User: I have an antibody Fv design against a nuclear transport factor 2 family protein from Shewanella. How does it sit?

Target: MVALPRVIQQYFKAVNQRDMSLFNTCMAADIQVQDEGETHQGIANVQAWQQASIARYQHRCHGISWRQQQTLWYVDTVVTGEFSASPLTLTIVFTLAQQLITQMEFR

Starting design: VH: EVHLLESGGNLVQPGGSLRLSCAASGFTFSNYIMSWVRQAPGKGLEWVSGVNHDGSRTDYADAVKGRFTITRDNSKNTLYLQMNSLRAEDTAIYYCAKARSRFGPSAFYSWGQGTLVTVSS VL: DIQMTQSPSSLSASVGDRVTITCQASQDIKDRLAWYQQKPGKAPELRIYDASSLRTGVPSRFSGSGSGTDFTFTISSLQPEDIATYYCQQYYSSVLTFGPGTKVDIK

Modelled complex:
């Protein structure tokens, strides 16, 4: 199995530890997140989105399988938390550049 | 682009049955809560029923419990509403609606155009 | 069931006016409230979710506020295309309910 990139491992750690400082170190300044039909552009908006999501769902994430296609990493992720669909498996598609996350799409 | 297309609306007599379908595309259907919302002519919106992402949980408005059954077929990207023992007050446009969130009840992000059910003798 | 009320049932205002609609829940629903716009013969369209968050693409003249039981929807400067019926809707419970609607017209 191909090793998961360190920045993606740090992203999961940051989410699970509620560590916004570590979260920010994973992200490019022009980060874009696509989730729940909305697009969040730039680090300030992505920070707000992440904090609101944690407050609402108290979720934790871990990758269970992944594959790489060019610069894209498809990571099947189990999400648990304070929501009725828990546990839920979804795919996060990460785009990486210069060891930073430049885009995340929650599928 | 998210697209929802309802079908199956018809004229039926009281006591009759209908099955509504909603064909979905443009999103990972199996990740989202889906609902039916109805609107009687000249009246407000009324939520009818919802089903979670894998079909394991369903919820119904009191007015339709025991008469309506919501189901989904994730292999066909289709939501269904089986309506039995229809009454005149079930006359409405029925909308298929996609929840914004995968995780639980949420706002309805996308709606179909609706299908008309008329129950009269 | 959580019952929702809206005020007023209808209103007329001039282009450029500030329009305010209120919605009240029969119990604490936190911020689990949406606002929809519905034009005659059309499906409803989401404008505000989670009480105060604008859906991507919604004009900034629309806003929402409140938490708990009392919620407000505001159009800061009414435009002709804002003629519609507006509904609030709670999703705190797994049994969802809508308010009765507020019809907005131009004088």
């Amino acid at each position: 199995m191909v090793a998961l990139p360190r920045v993606i491992q740090q992203y999961f750690k940051a989410v699970n530890q509620r560590d916004m400082s570590l979260f920010n170190t994973c992200m490019a300044a022009d980060i874009q997140v696509q989730d729940e039909g909305e697009t969040h552009q730039g680090i300030a908006n992505v920070q707000a989105w992440q904090q609101a999501s944690i407050a609402r769902y108290q979720h934790r994430c871990h990758g269970i399988s992944w594959r790489q296609q060019q610069t894209l990493w498809y990571v099947d992720t189990v999400v648990t938390g304070e929501f009725s669909a828990s546990p839920l498996t979804l795919t996060i598609v990460f785009t990486l550049a210069q060891q930073l996350i430049t885009q995340m799409e929650f599928r | 682009e998210v697209h929802l297309l309802e079908s199956g609306g018809n004229l039926v007599q009281p006591g009759g049955s209908l099955r509504l379908s909603c064909a979905a595309s443009g999103f990972t259907f199996s990740n989202y809560i889906m609902s039916w919302v109805r609107q009687a002519p000249g009246k407000g919106l009324e939520w009818v029923s919802g089903v979670n992402h894998d079909g394991s949980r369903t919820d119904y408005a009191d007015a339709v419990k025991g008469r309506f059954t919501i189901t989904r077929d994730n292999s066909k990207n289709t939501l269904y509403l089986q309506m039995n023992s229809l009454r005149a007050e079930d006359t409405a446009i029925y909308y298929c609606a996609k929840a914004r969130s995968r995780f639980g009840p949420s706002a309805f992000y996308s709606w179909g155009q609706g299908t008309l059910v008329t129950v009269s003798s | 069931d959580i019952q929702m009320t809206q005020s007023p049932s209808s209103l007329s205002a001039s282009v450029g006016d500030r329009v305010t609609i209120t919605c009240q829940a029969s119990q604490d629903i936190k911020d689990r409230l949406a606002w929809y716009q519905q034009k005659p013969g059309k499906a409803p369209e989401l404008r505000i979710y989670d009480a105060s968050s604008l859906r991507t693409g919604v004009p900034s003249r629309f806003s929402g506020s409140g938490s708990g039981t009392d919620f407000t929807f505001t159009i800061s400067s009414l435009q002709p295309e804002d003629i519609a019926t507006y509904y609030c809707q709670q999703y705190y419970s797994s049994v969802l309910t809508f308010g009765p609607g507020t019809k907005v017209d131009i004088k």

Advisor: It has no reliable pose on the target. All structures and binding outcomes here are predicted rather than measured. Numbering is sequential along each chain, and each step is compared with the parent, the best design so far.

User: True or false: heavy-chain p.Thr28Glu/light-chain p.Tyr91Trp would boost predicted affinity.

Advisor: Neither original residue has dependable contacts. False; predicted affinity stays level, so the parent stays. Heavy-chain Glu28 finds no steady partner, and light-chain Trp91 only grazes target Arg56.

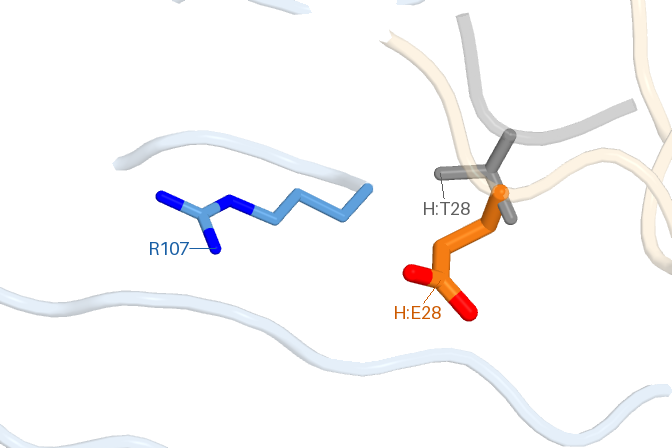
Heavy-chain p.Thr28Glu, with the old side chain gray, the new one orange and target Arg107 blue. Dashes in these pictures mark polar contacts in a single prediction; the text follows the consensus of the predictions, so the two can differ.

User: Is it correct that heavy-chain p.Phe103Tyr outperforms the parent?

Advisor: The phenylalanine has no settled placement. Correct; it is predicted to bind better and becomes the parent. The tyrosine, in CDR-H3, packs against target Glu36, Tyr57, Phe83 and Leu88, with backbone-to-backbone hydrogen bonds to Ser84 and Ala85. A ring plausibly suits this largely hydrophobic patch, though these contacts don't explain the added hydroxyl's benefit.

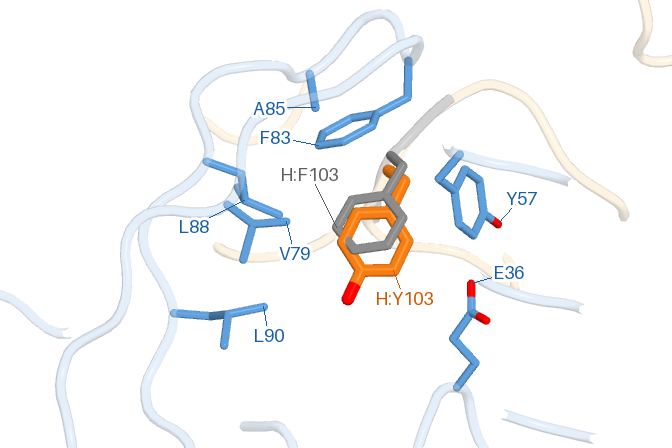
Heavy-chain p.Phe103Tyr with target Glu36, Tyr57, Phe83 and Leu88.

User: Does heavy-chain p.Arg100Asn/p.Tyr109Phe make a weaker binder?

Advisor: The arginine brushes target Glu36 and Glu38, the tyrosine Gly37 and Glu38. Yes, it is predicted weaker and is dropped. The pose becomes uncertain, perhaps from losing a positive charge beside two glutamates, though either mutation could be responsible.

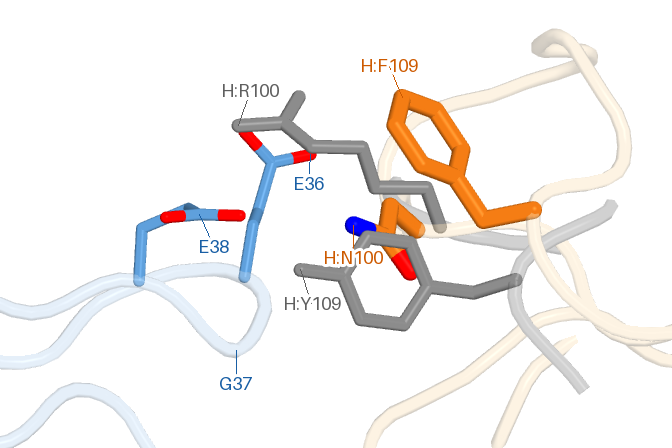
Heavy-chain p.Arg100Asn/p.Tyr109Phe with target Glu36, Gly37 and Glu38.

User: Is heavy-chain p.Arg100Lys/light-chain p.Asp50Asn bad news for binding?

Advisor: The arginine skims those same glutamates; the aspartate salt-bridges target Arg56. No, the prediction is good news, and both carry forward. Heavy-chain Lys100 salt-bridges target Glu38 and hydrogen-bonds Glu36's backbone, while light-chain Thr56 gains contacts with target Glu38 and Thr39. These gains may outweigh the lost bridge, as light-chain Asn50 only grazes target Arg56.

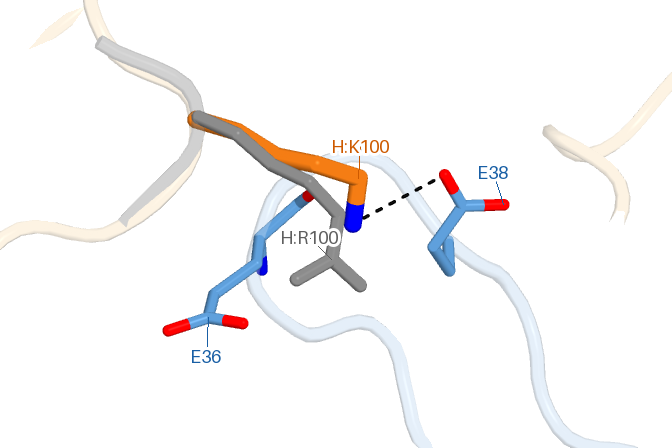
Heavy-chain p.Arg100Lys with target Glu36 and Glu38.

User: True or false: heavy-chain p.Asn31Gly/p.Ser101Ala would boost affinity.

Advisor: The asparagine lightly touches target Leu88, Thr89, Leu90 and Arg107; the serine hydrogen-bonds target Glu36 and Tyr57. False; predicted affinity falls sharply. No dependable pose remains, possibly because alanine lacks the serine's hydroxyl, although the glycine may contribute.

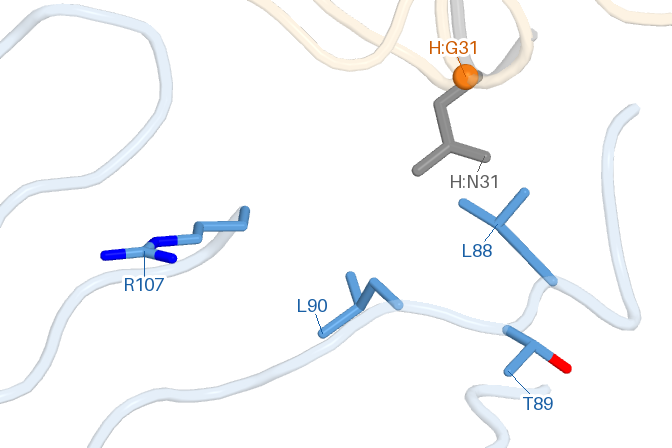
Heavy-chain p.Asn31Gly, laid onto the parent's pose, with target Leu88, Thr89, Leu90 and Arg107.

User: Is it correct that heavy-chain p.Arg102Glu outperforms the parent?

Advisor: The arginine salt-bridges target Asp35, rests on Leu88 and Leu90, and hydrogen-bonds Phe106's backbone. Incorrect; predicted binding is on par, so arginine stays. The glutamate keeps the Leu90 contact but sits near the target's like-charged Asp35 and Glu36. Extra packing by heavy-chain Ser101 and Tyr103 may compensate.

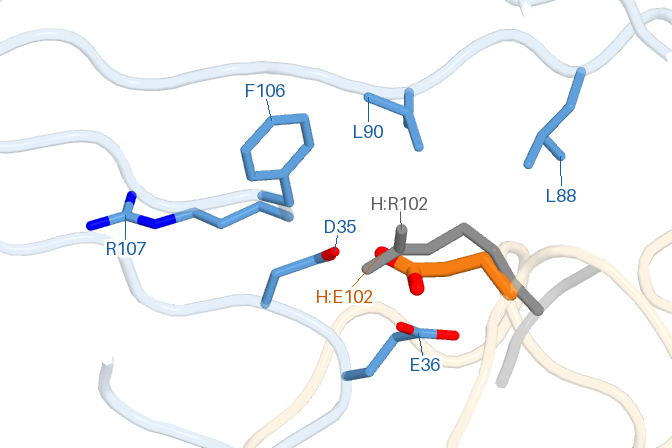
Heavy-chain p.Arg102Glu with target Asp35, Glu36, Leu88 and Leu90.

User: Does heavy-chain p.Asn31Ile/light-chain p.Arg55Ile weaken binding?

Advisor: The asparagine has faint contacts around target Leu88, and the arginine brushes target Glu38. Yes, modelled binding is weaker. Heavy-chain Ile31 packs against target Leu88, but light-chain Tyr49 and Thr56 lose their packing on target Glu38, and Thr56 its bond to target Thr39. That loosening may be the cost.

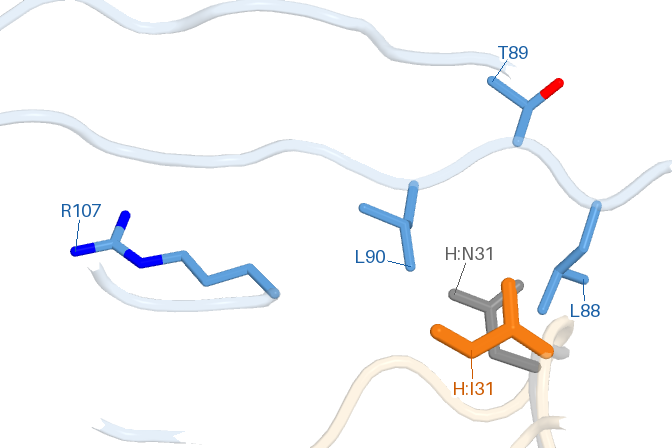
Heavy-chain p.Asn31Ile with target Leu88, Thr89, Leu90 and Arg107.

User: Is heavy-chain p.Asn31Tyr/light-chain p.Arg32Tyr bad news?

Advisor: The asparagine has those same faint contacts; the arginine lies near the target's similarly positive Arg56. No, it's good news for predicted binding, and both join the parent. The tyrosines only graze target Arg107 and Arg56, respectively, but light-chain Asn50 now hydrogen-bonds target Arg56, and heavy-chain Arg102 the backbone of target Thr89. Relief of charge repulsion is plausible, though neither mutation is tested alone.

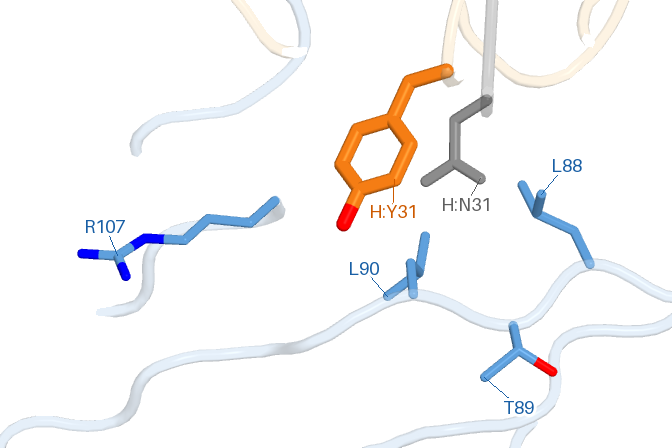
Heavy-chain p.Asn31Tyr with target Leu88, Thr89, Leu90 and Arg107.

User: True or false: heavy-chain p.Tyr109Ser would boost affinity.

Advisor: The tyrosine rests on target Gly37 and hydrogen-bonds its backbone. True, predicted affinity rises, giving a new parent. The serine has no lasting target contact, so the contacts don't explain the gain.

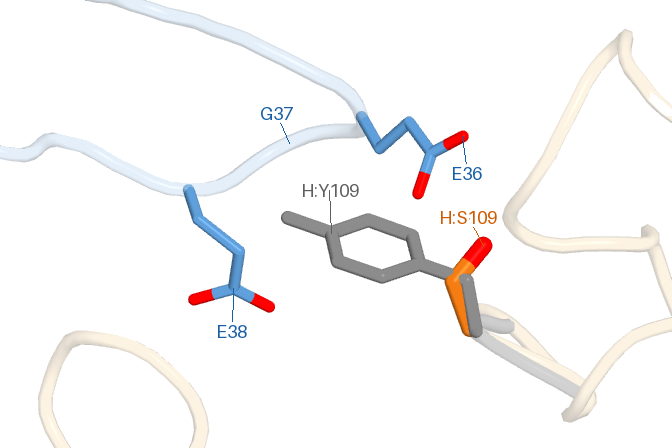
Heavy-chain p.Tyr109Ser with target Glu36, Gly37 and Glu38.

User: Is it correct that light-chain p.Ser52Thr/p.Val95Leu outperforms the parent?

Advisor: Neither residue steadily touches the target. Incorrect; computed binding is on par, and neither is kept. The replacements also stay out of contact, probably explaining their lack of effect.

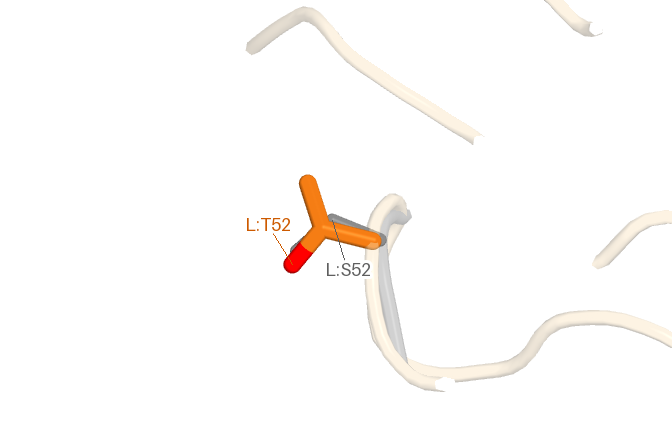
Light-chain p.Ser52Thr, with no target residue close enough to draw.

User: Does heavy-chain p.Lys100Arg/p.Arg102Tyr make a weaker binder?

Advisor: The lysine holds target Glu38 and Glu36; the arginine lies against target Leu88 and hydrogen-bonds the Thr89 and Arg107 backbones. Yes, it is predicted far weaker. Heavy-chain Arg100 bridges to target Glu36 instead of Glu38, and the new tyrosine hydrogen-bonds target Asp35 instead of those backbones. Either shift could matter.

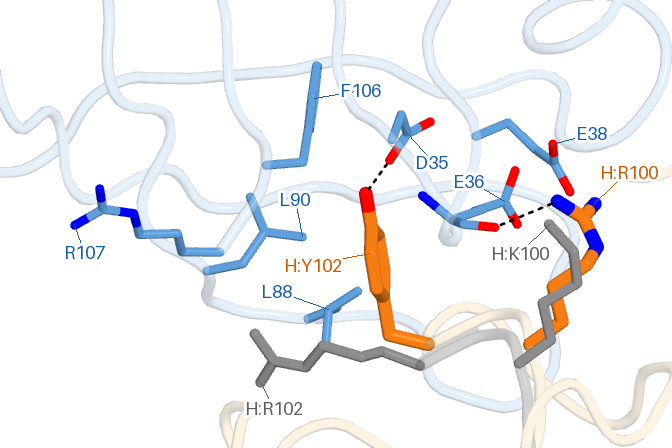
Heavy-chain p.Lys100Arg/p.Arg102Tyr with target Asp35, Glu36, Glu38 and Leu88.

User: Is heavy-chain p.Ser101Arg bad news?

Advisor: The serine hydrogen-bonds target Glu36. Yes, the prediction is very bad news. The binder loses any settled pose, suggesting that arginine is too bulky here despite its complementary charge.

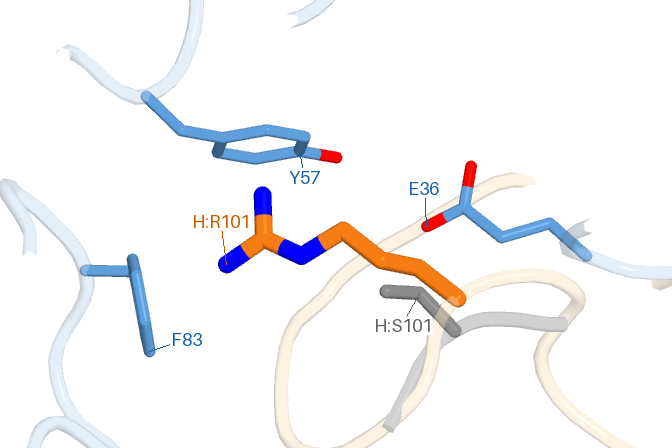
Heavy-chain p.Ser101Arg with target Glu36, Tyr57 and Phe83.

User: True or false: light-chain p.Thr56Gln would boost affinity.

Advisor: The threonine packs against target Glu38 and hydrogen-bonds it and Thr39. False; predicted affinity stays level, so threonine remains. Glutamine keeps the backbone-mediated bonds and adds another to target Thr39, apparently an even trade. Light-chain Asn50 also loses its bond to target Arg56.

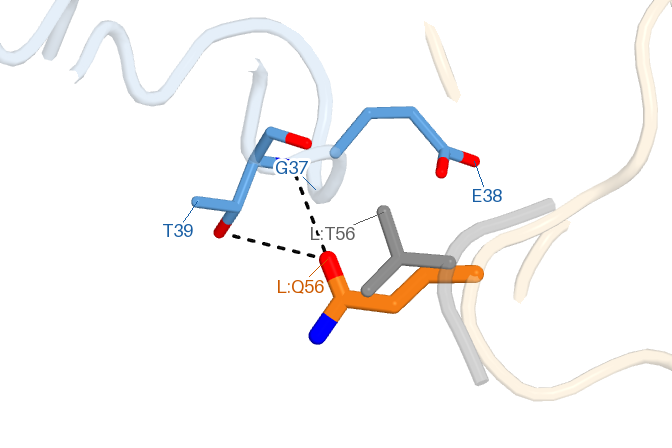
Light-chain p.Thr56Gln with target Gly37, Glu38 and Thr39.

User: Is it correct that heavy-chain p.Tyr103Gly/light-chain p.Arg55Asp outperforms the parent?

Advisor: The tyrosine nestles among target Tyr57, Val79, Phe83, Leu88 and Leu90; the arginine leans on target Glu38. Incorrect; it is predicted to underperform badly. No reliable pose survives. Glycine removes the ring and aspartate puts a negative charge near target Glu38, so both plausibly hurt.

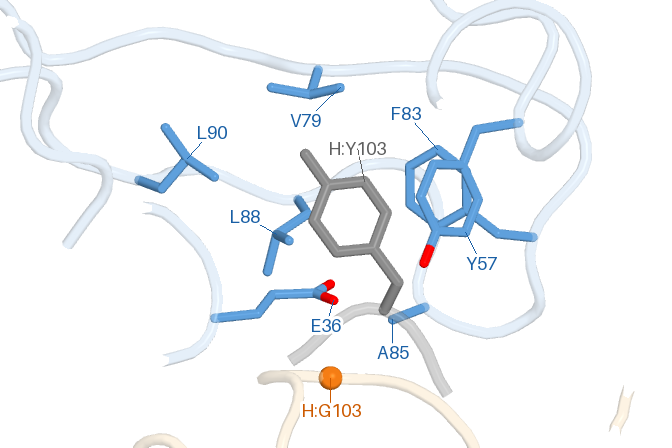
Heavy-chain p.Tyr103Gly, laid onto the parent's pose, with target Tyr57, Val79, Phe83 and Leu88.

User: Does light-chain p.Asn50Thr weaken binding?

Advisor: The asparagine hydrogen-bonds and packs against target Arg56. Yes, modelled binding is much weaker. Threonine hardly reaches that arginine, and heavy-chain Tyr103 loses its packing on target Leu90. The shorter, branched side chain may fit poorly; the missing hydrogen bond alone seems insufficient, since light-chain p.Thr56Gln loses it harmlessly.

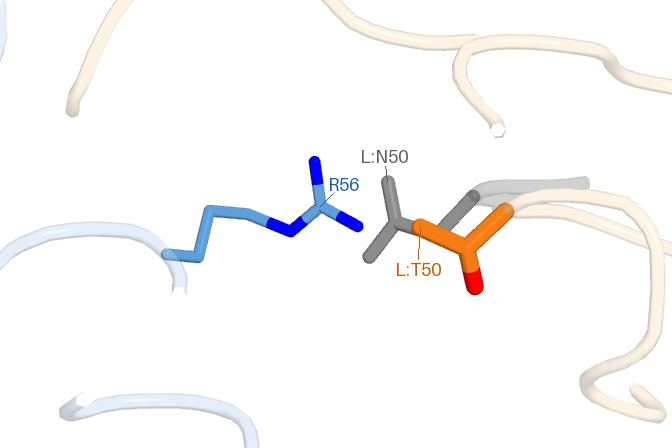
Light-chain p.Asn50Thr with target Arg56.

User: Is heavy-chain p.Tyr31Phe/p.Ser101Asp bad news?

Advisor: The tyrosine grazes target Arg107; the serine hydrogen-bonds target Glu36. Yes, very bad news for predicted binding. The phenylalanine meets target Leu88, while the aspartate hydrogen-bonds target Tyr57 but presses against negative Glu36. Heavy-chain Tyr103 loses contacts with target Val79 and Ala85. Repulsion is a likely contributor, though not isolated.

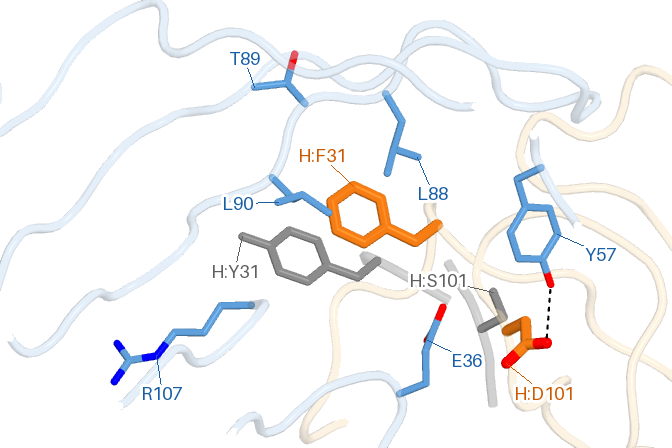
Heavy-chain p.Tyr31Phe/p.Ser101Asp with target Glu36, Tyr57, Leu88 and Arg107.

User: True or false: heavy-chain p.Gly104Asp/light-chain p.Asp31Ser would boost affinity.

Advisor: The glycine brushes target Ser84; the aspartate salt-bridges target Arg56. False; predicted affinity drops steeply. Heavy-chain Asp104 hydrogen-bonds target Ser84, but light-chain Ser31 scarcely touches target Arg56. Losing the bridge, or glycine's flexibility, may outweigh the new bonds.

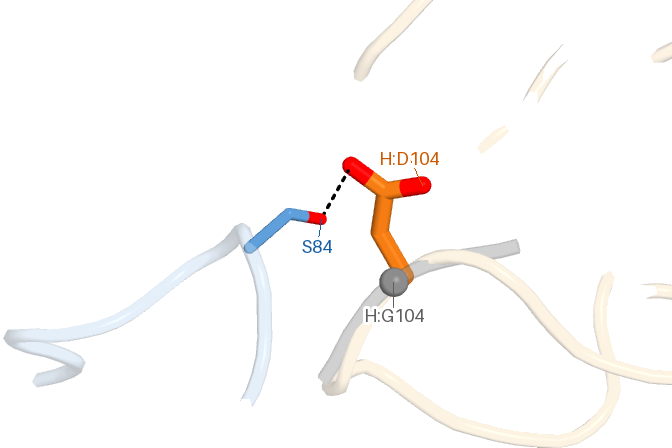
Heavy-chain p.Gly104Asp with target Ser84.

User: Is it correct that heavy-chain p.Ser106Gly/light-chain p.Val95Pro outperforms the parent?

Advisor: Neither residue has a steady target partner. Incorrect; predicted binding is far worse. The replacements have none either, and light-chain Arg55 even gains a salt bridge to target Glu38. Contacts don't explain the loss; glycine and proline might alter loop shape.

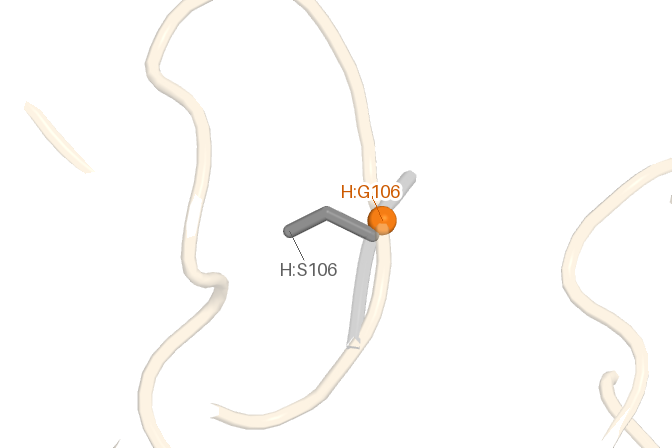
Heavy-chain p.Ser106Gly, with no target residue close enough to draw.

User: Which design is best overall?

Advisor: The one carrying heavy-chain p.Asn31Tyr/p.Arg100Lys/p.Phe103Tyr/p.Tyr109Ser and light-chain p.Arg32Tyr/p.Asp50Asn. It has a confidently modelled interface and is predicted to bind far better than the start.

Final design: VH: EVHLLESGGNLVQPGGSLRLSCAASGFTFSYYIMSWVRQAPGKGLEWVSGVNHDGSRTDYADAVKGRFTITRDNSKNTLYLQMNSLRAEDTAIYYCAKAKSRYGPSAFSSWGQGTLVTVSS VL: DIQMTQSPSSLSASVGDRVTITCQASQDIKDYLAWYQQKPGKAPELRIYNASSLRTGVPSRFSGSGSGTDFTFTISSLQPEDIATYYCQQYYSSVLTFGPGTKVDIK

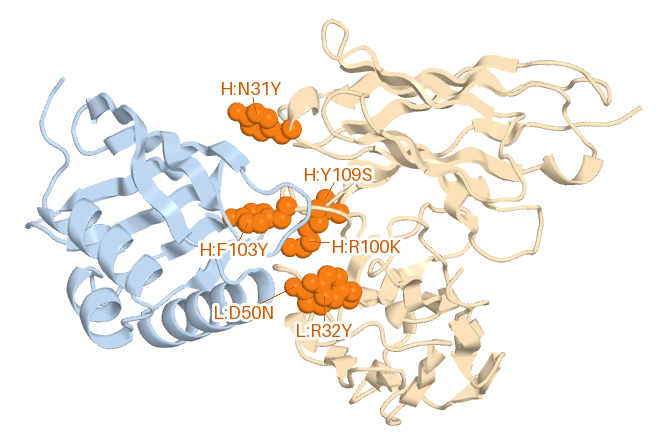
The final complex, target pale blue and binder pale orange, with side chains that differ from the start as orange spheres.

User: What does this target want from a binder?

Advisor: The predictions favor an interface centered on CDR-H3. Heavy-chain Tyr103 supplies a ring for the target patch around Tyr57, Phe83 and Leu88. Small, neutral, polar heavy-chain Ser101 suits target Glu36, and positive heavy-chain Lys100 pairs with target Glu38. Heavy-chain position 102 accepts either arginine or glutamate, and 109 does better with serine than tyrosine.

They also favor light-chain Asp31 and Asn50 around target Arg56, with a neutral residue at light-chain 32, and light-chain Tyr49, Arg55 and a polar residue at 56 along target Glu38. Several of these preferences rest on paired mutations.

They argue against bulk or charge at heavy-chain 101, removing the ring at heavy-chain 103, and threonine at light-chain 50. New glycines or prolines in the loops look risky even where those positions make no target contact.